Q: How can an antibody grip a helical surface where greasy side chains lie among lysines and aspartates? It has to cover the nonpolar patch without stranding the charges around it. The target is a DUF7674 domain-containing protein from Candidatus Paracaedibacteraceae.

Target sequence: MSRFDFSKYCNDKLFATFPKLFKDDRYKKIIHETLGDPELTAHTIYEDVFFDYVFSLISEDSLKNKAEIKKAFELIEELANHEDIETRCVVDVSFIEPLLAKLKPTRDIEKYLGSKSLEMAREIGASMFGFNPITWEKEED

Starting Fv: VH: EVQLQQSGVELVRAGSSVKMSCKASGYNFTYFYMNWVKQRPGQGLEWIGYNYAAYGEIAYNEKFKGKTTLTVDKSSSTAYMQLRSLTSEDSAVYFCARRYYVEPLRHFDYWGQGTTLTVSS VL: DIQMTQIPSSLSASLGDRVSISCRASQDIDEFINWYQQKPDGTIKLLIYFADVLQSGVPSRFSGSGSGTDYSLTISNLEQEDIATYFCQQGYSYPLTFGGGTKLEIK

A model of the two together, with the target as the first chain:
């Protein structure tokens, strides 16, 4: 077993940044069930709670959410720069992948991601989604 | 089922030391913070500190630094608290309590039954 | 250190009553407050965390409320098993601190 518990680290960072998620009716049951299950990791919380929350703020498209969205992507950038590879993998797999899958137009990702997380997104976008890493457009076969 | 089973009643002389235990079962011992709380007769509760076994992280309430030593034995899922240089002020019931596993929520979701310490002169 | 002032220190009420216990923090604790029940045999259990979130297995007649510095625990439809001492605790900053307790008796 690794000494570094990436799952606890990621979840602690998330809930220190967004403690009100514990009271959010959309997420409080999922959070409680996931954090009590030793088979589930931060990947579950980051995709089913954190990504869903942030995407809901983006989709609402309200200026009142600007600071909250910025805070969320600052956390993502912090984790993307972390020395622990499993921590970076949570960002990669459980936040950036679903963001690339759902955000339209895809090029708007550049408005949100910092330097390291954007580098990850360009790599994932090209390798998994077939996106051009500069234009974010899919190539026809 | 989560259980915290504490060691039995302690009657000790002033000036000596005592080490009490809290055996955990029903969960991953190293994933959670083990906390200790003091309750003097007719008084409220005082937080002593915690031991987080996964990283060997220990924190003490400043009031209890120098008085207490918190240790764990991961292989037996047991937390220990040693009190030294005992005085009558140390006579109390001592609880172990598991802290909920996310850092911003600092509530104790499971408690041991308490260990009563009586310090005689 | 954050001081938690809990009132009343003791309370006597009848079965079926609704009672409230109050805690005031010496500074804003942003709803990081928890409530515990200590039975006469000395055992302690968590009732409510994060001001108003009911712990699993706790009867819905218990509820929490408040914001800023002022918080309360409310018990509706008092039952004999509710004879206990109740404590609030702030989780906002270390050291974690408790209120002085409220001893509830049922006449």

A: Every structure and binding outcome here is computed, with no experiment behind it. H: and L: mark the binder's heavy and light chains, and unprefixed residues are the target's. Numbering runs sequentially along each chain. Each trial is compared with the template, the best design so far.

Q: In CDR-H3, H:Val102 touches Phe15 and Leu35, and H:Pro104 touches Phe15 and Ala16. In CDR-L2, L:Phe50 lies against Pro19, Phe22 and Lys23. Would H:p.Val102Ile/H:p.Pro104Ile/L:p.Phe50Leu be predicted to bind less well?

A: No, far better, and it becomes the template. H:Ile102 adds Asn11, and H:Ile104 spans Phe15, Pro19 and Phe22. L:Leu50 keeps only Phe22 and a backbone hydrogen bond to Lys23. The isoleucines plausibly cover the nonpolar patch more fully, though this trial cannot divide the credit.

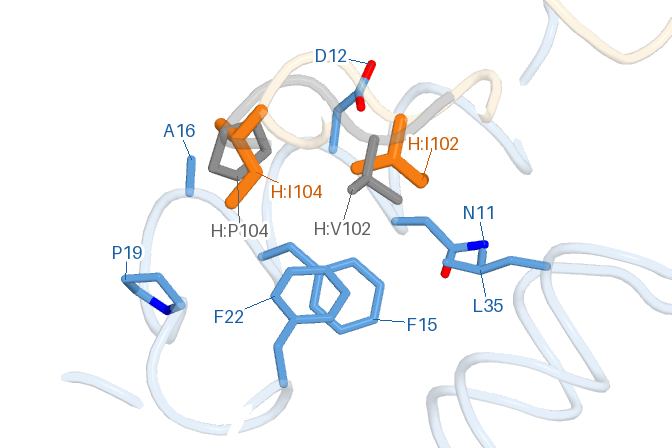
H:p.Val102Ile/H:p.Pro104Ile near Phe15, Pro19, Phe22 and Leu35, with old side chains gray, new ones orange and target residues blue. Throughout, dashed lines are the polar contacts of just the one model drawn; the description keeps to bonds found in a majority of the models.

Q: H:Tyr100 in CDR-H3 hydrogen-bonds to His32 and rests on it and Leu35. If we introduce H:p.Tyr100Glu, should we expect improvement?

A: Yes, improvement is expected, and the template takes it. The glutamate makes no lasting contact, so any benefit seems indirect. Elsewhere, H:Tyr33 gains a hydrogen bond to Lys8 while contacts with Pro38 disappear. The contacts offer no clear explanation.

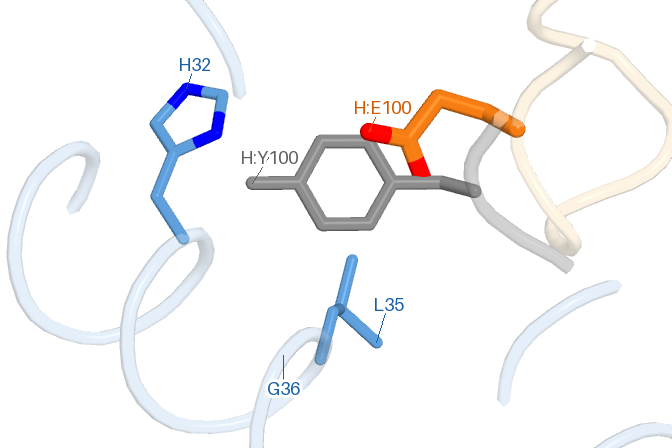
H:p.Tyr100Glu with His32, Leu35 and Gly36.

Q: H:Tyr52 in CDR-H2 leans on Lys8. Is H:p.Tyr52Ser a predicted gain, a loss or neutral?

A: A loss, so the tyrosine stays. Serine has no stable contact, and the H:Tyr33 bond to Lys8 goes too. It is probably too short to support the lysine's hydrocarbon stem as a ring can.

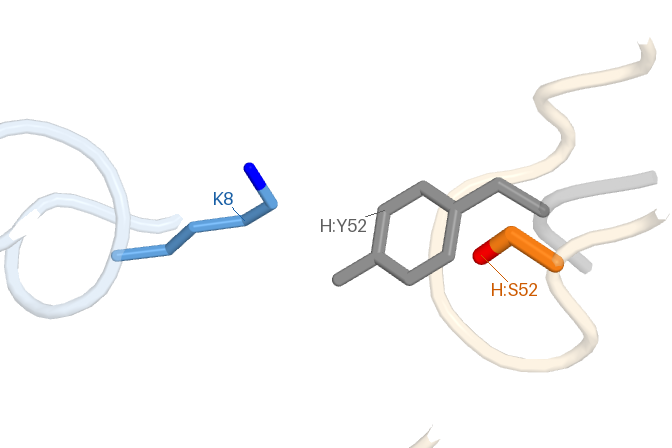
H:p.Tyr52Ser with Lys8.

Q: H:Asn28 in CDR-H1 and H:Glu100 have no regular partners, while H:Tyr55 in CDR-H2 touches Asp5 and Lys8. Does H:p.Asn28Phe/H:p.Tyr55Ser/H:p.Glu100Tyr help or hurt in the model?

A: It helps, and all three carry forward. H:Phe28 meets Asp37 and Pro38, H:Ser55 lets go of the target, and H:Tyr100 recovers His32 and Leu35. H:Tyr31 and H:Phe32 also settle onto Pro38 and Gly36. Aromatic cover of this target loop may be the reason, but the trial does not show that restoring the tyrosine itself helps.

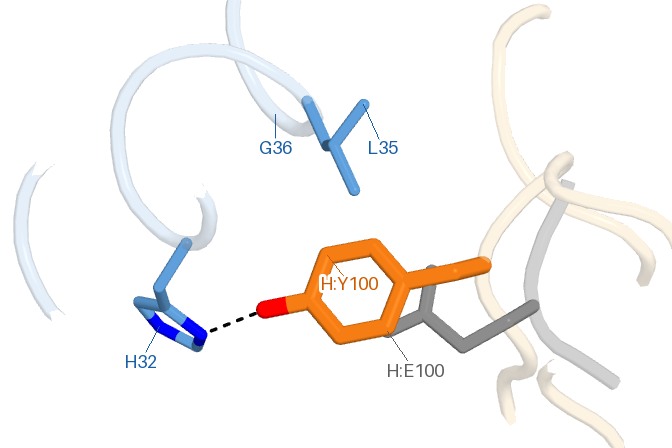
H:p.Glu100Tyr with His32, Leu35 and Gly36.

Q: H:Phe28 touches Asp37 and Pro38, H:Ile104 touches Phe15, Pro19 and Phe22, and its neighbor H:Leu105 touches Phe22. Would H:p.Phe28Trp/H:p.Ile104Phe/H:p.Leu105Thr bind less well?

A: Yes, it is predicted to bind far less well, and the template stands. H:Trp28 holds only Pro38, H:Phe104 adds Ala16, H:Thr105 still reaches Phe22, and H:Ile102 loses Phe15. The ring at H:104 may crowd the loop, or threonine may be too small and polar; no single replacement can be blamed.

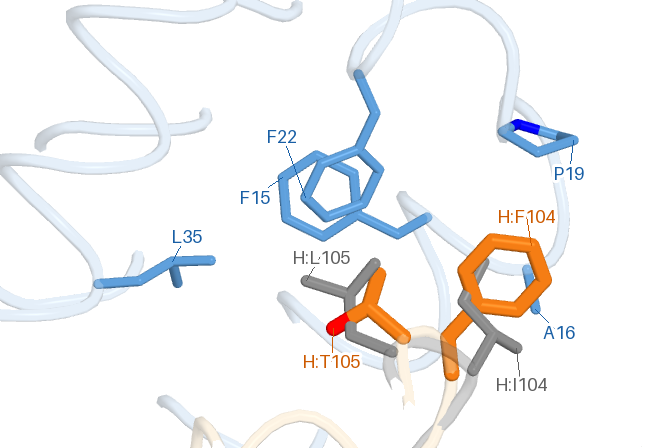
H:p.Ile104Phe/H:p.Leu105Thr with Phe15, Ala16, Pro19, Phe22 and Leu35.

Q: H:Tyr52 still rests against Lys8. Should we expect H:p.Tyr52Glu to improve the binder?

A: No, expect a decline, so it is dropped. Despite its opposite charge, the glutamate forms no persistent contact with Lys8. H:Glu103 gains a salt bridge to that lysine, which is not enough. As with serine, the likely cost is the missing ring.

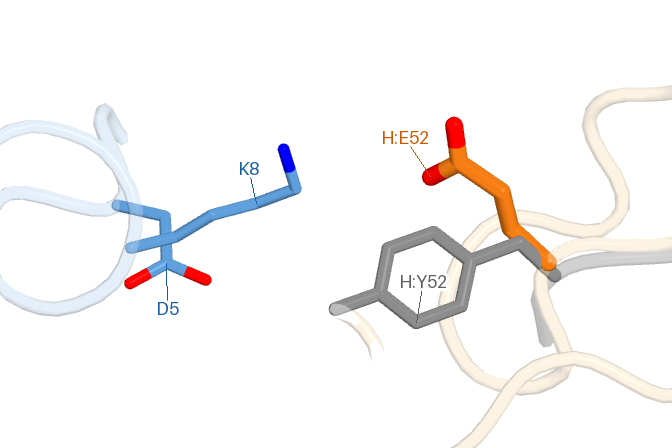
H:p.Tyr52Glu with Asp5 and Lys8.

Q: H:Ser55 is free of the target, H:Glu103 in CDR-H3 makes a backbone hydrogen bond to Asp12, and L:Val53 in CDR-L2 touches Lys23. How would you label the prediction for H:p.Ser55Asn/H:p.Glu103Tyr/L:p.Val53Ala?

A: Neutral, leaving the template unchanged. H:Asn55 stays free, H:Tyr103 keeps the bond and L:Ala53 still touches Lys23. H:Ile104 trades Pro19 and Phe22 for Ala16, while H:Tyr100 and H:His107 pick up Phe22. A backbone bond needs no particular side chain, which may explain the tolerance at H:103.

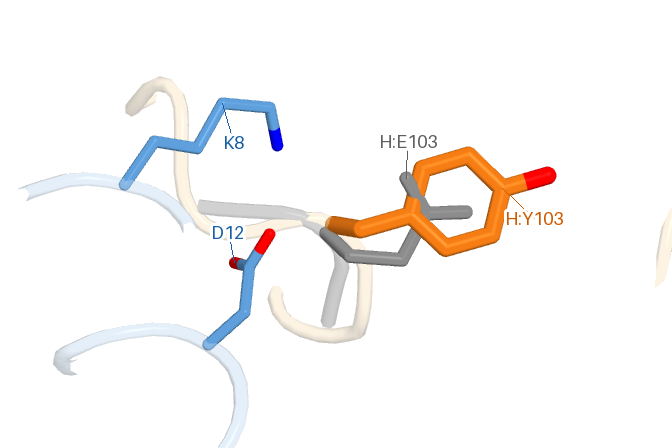
H:p.Glu103Tyr with Lys8 and Asp12.

Q: H:Tyr52 touches Lys8. H:Tyr101 in CDR-H3 lies against Lys8 and Leu35, hydrogen-bonds to Asn11 and has a backbone bond to Lys8. H:Ile102 touches Asn11, Phe15 and Leu35. Is H:p.Tyr52Phe/H:p.Tyr101Ser/H:p.Ile102Leu predicted to help or hurt?

A: It hurts badly and is set aside. H:Phe52 keeps Lys8, and H:Leu102 adds Asp12 and Phe22. H:Ser101 retains only the backbone bond, however, and H:Tyr100 loses its bond to His32. Removing the ring at H:101 is the likeliest cause, though it is not tested alone.

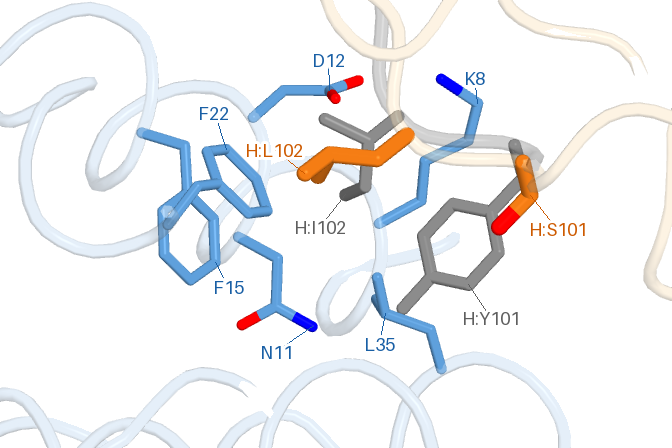
H:p.Tyr101Ser/H:p.Ile102Leu with Lys8, Asn11, Asp12, Phe15, Phe22 and Leu35.

Q: H:Ser55 has no settled contact. Would H:p.Ser55Asn alone weaken predicted binding?

A: No, it binds about as well in the model, and serine stays. Asparagine finds no partner either, so the choice between these small polar residues seems to matter little.

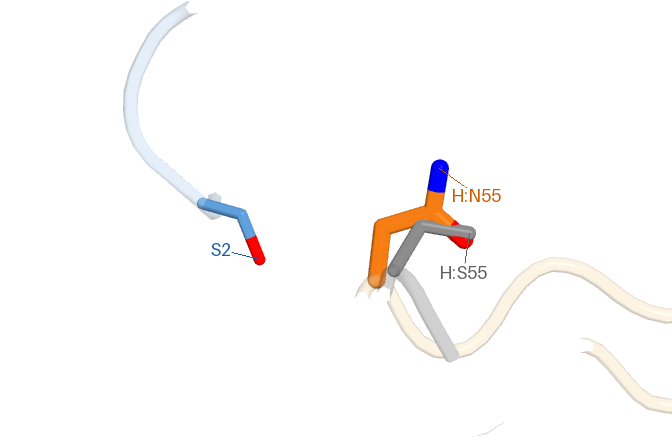
H:p.Ser55Asn with Ser2.

Q: H:Phe32 in CDR-H1 lies on Gly36. Should we expect improvement from H:p.Phe32Ile?

A: No, expect a steep decline, and the template keeps phenylalanine. Isoleucine loses Gly36, H:Tyr100 loses His32, H:Ile104 loses Pro19, and H:Arg99 comes close to the like-charged Lys8. Glycine leaves backbone exposed, which a flat ring probably covers better than a branched chain. The ring may also brace CDR-H3.

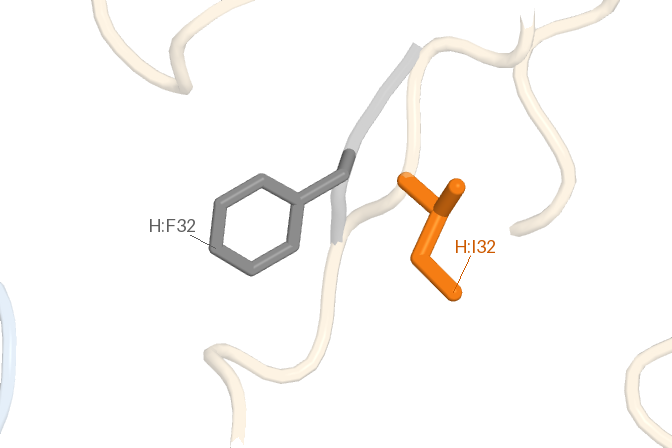
H:p.Phe32Ile, with the old binder laid onto the new pose and no target residue near enough to draw.

Q: H:Tyr100 bonds to His32 and touches it and Leu35. Is H:p.Tyr100His a gain, a loss or neutral?

A: A predicted loss, so it is not kept. Histidine holds Leu35 but not His32, and H:Phe32 slips off Gly36. Glutamate also gave up His32 and yet improved an earlier template, so that bond alone cannot be the explanation. This position may depend on how CDR-H1 sits.

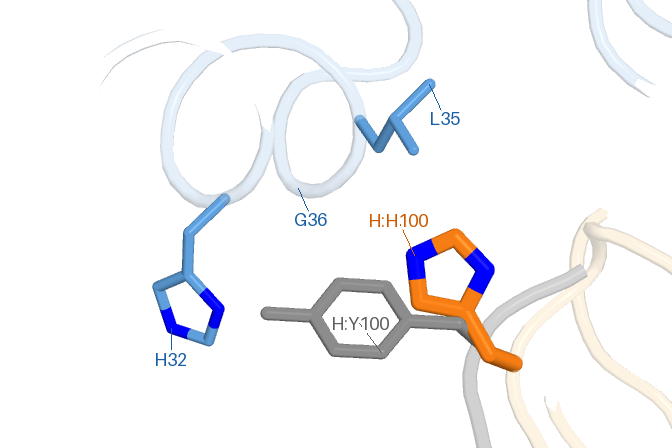
H:p.Tyr100His with His32, Leu35 and Gly36.

Q: H:Leu105 sits against Phe22. Does H:p.Leu105His help or hurt predicted binding?

A: It hurts greatly, and leucine stays. Histidine still touches Phe22, and H:Glu103 even gains a salt bridge to Lys8, so the contacts alone do not explain the drop. Burying a polar ring in a greasy spot is probably costly, which would also fit the threonine variant.

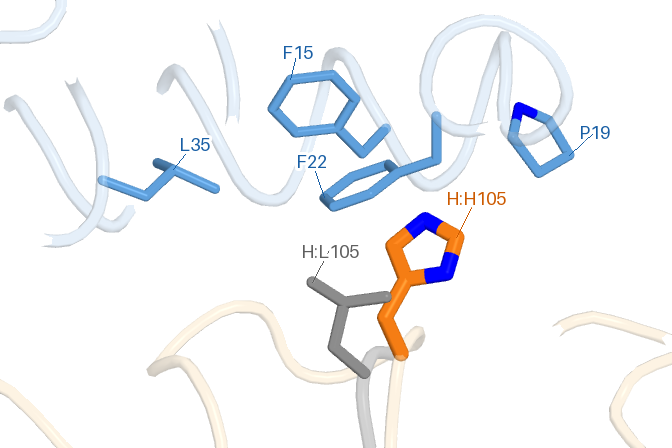
H:p.Leu105His with Phe15, Pro19, Phe22 and Leu35.

Q: L:Leu50 touches Phe22 and makes a backbone hydrogen bond to Lys23. Would L:p.Leu50Phe be expected to bind less well?

A: No, better, and it becomes the template. The ring keeps both contacts and again covers Pro19 and Lys23, probably because its broad face bridges what leucine cannot. This suggests that the first trial's gain came from the isoleucines, in spite of the leucine.

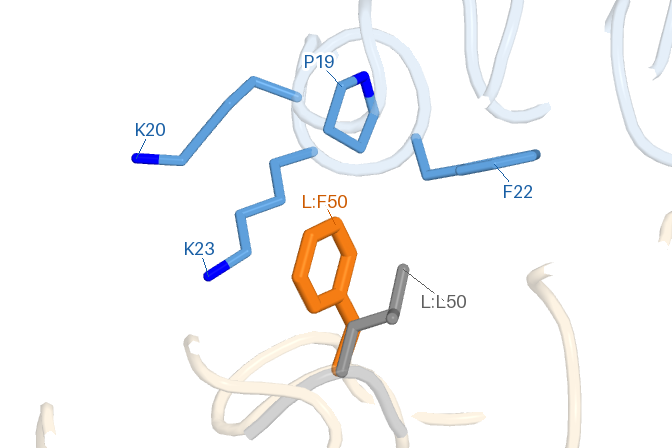
L:p.Leu50Phe with Pro19, Lys20, Phe22 and Lys23.

Q: H:Tyr52 touches Lys8, H:Leu105 touches Phe22, and L:Phe50 covers Pro19, Phe22 and Lys23. Should we expect H:p.Tyr52Glu/H:p.Leu105Phe/L:p.Phe50Gln to improve things?

A: No, expect a large decline, and none is adopted. The model cannot place this variant reliably, so no new contacts can be described. Glutamate at H:52 is already unfavorable alone; extra bulk at H:105 and a polar residue at L:50 may add to the cost.

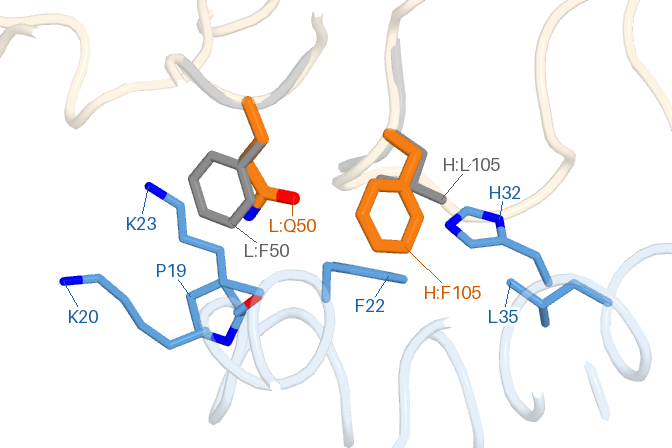
L:p.Phe50Gln/H:p.Leu105Phe, laid onto the earlier design's pose, with Pro19, Lys20, Phe22, Lys23, His32 and Leu35.

Q: Which design is best overall?

A: The template carrying H:p.Asn28Phe/H:p.Tyr55Ser/H:p.Val102Ile/H:p.Pro104Ile, with H:Tyr100 and L:Phe50 back as they began. It is predicted to bind far better than the start, with a confidently modelled interface.

Its sequence: VH: EVQLQQSGVELVRAGSSVKMSCKASGYFFTYFYMNWVKQRPGQGLEWIGYNYAASGEIAYNEKFKGKTTLTVDKSSSTAYMQLRSLTSEDSAVYFCARRYYIEILRHFDYWGQGTTLTVSS VL: DIQMTQIPSSLSASLGDRVSISCRASQDIDEFINWYQQKPDGTIKLLIYFADVLQSGVPSRFSGSGSGTDYSLTISNLEQEDIATYFCQQGYSYPLTFGGGTKLEIK

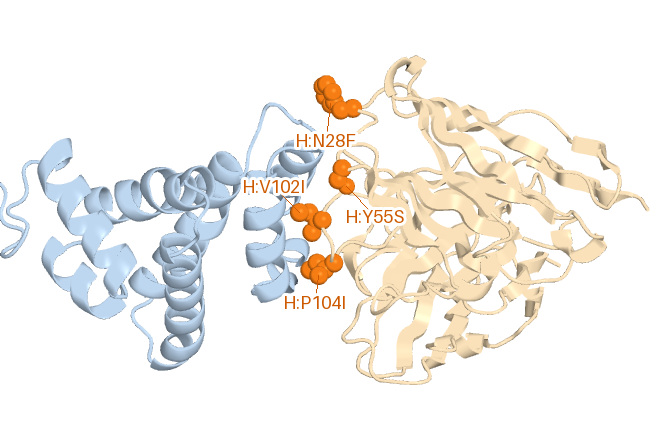
The whole final complex, with the target pale blue, the binder pale orange and side chains that differ from the start as orange spheres.

Q: What does this target want from a binder?

A: The predictions favor an aliphatic center, with H:Ile102, H:Ile104 and H:Leu105 over Phe15, Pro19, Phe22 and Leu35. Around it they favor rings: H:Tyr52 on Lys8, H:Phe32 on Gly36, and L:Phe50 across Pro19, Phe22 and Lys23. H:Tyr101 by Lys8 and Asn11 and H:Phe28 on Pro38 also look useful, though neither is tested alone. H:Tyr100 beats histidine, but its advantage over glutamate is unproven. At the rim, L:Glu31 and L:Asp52 pair with Lys23, while H:55 and apparently H:103 allow some variation.

The predictions argue against polar residues at H:105 and against trading the rings at H:32, H:52 or L:50 for the nonaromatic side chains tried. Neither an opposite charge placed near a lysine nor a longer list of contacts is enough to secure a predicted gain.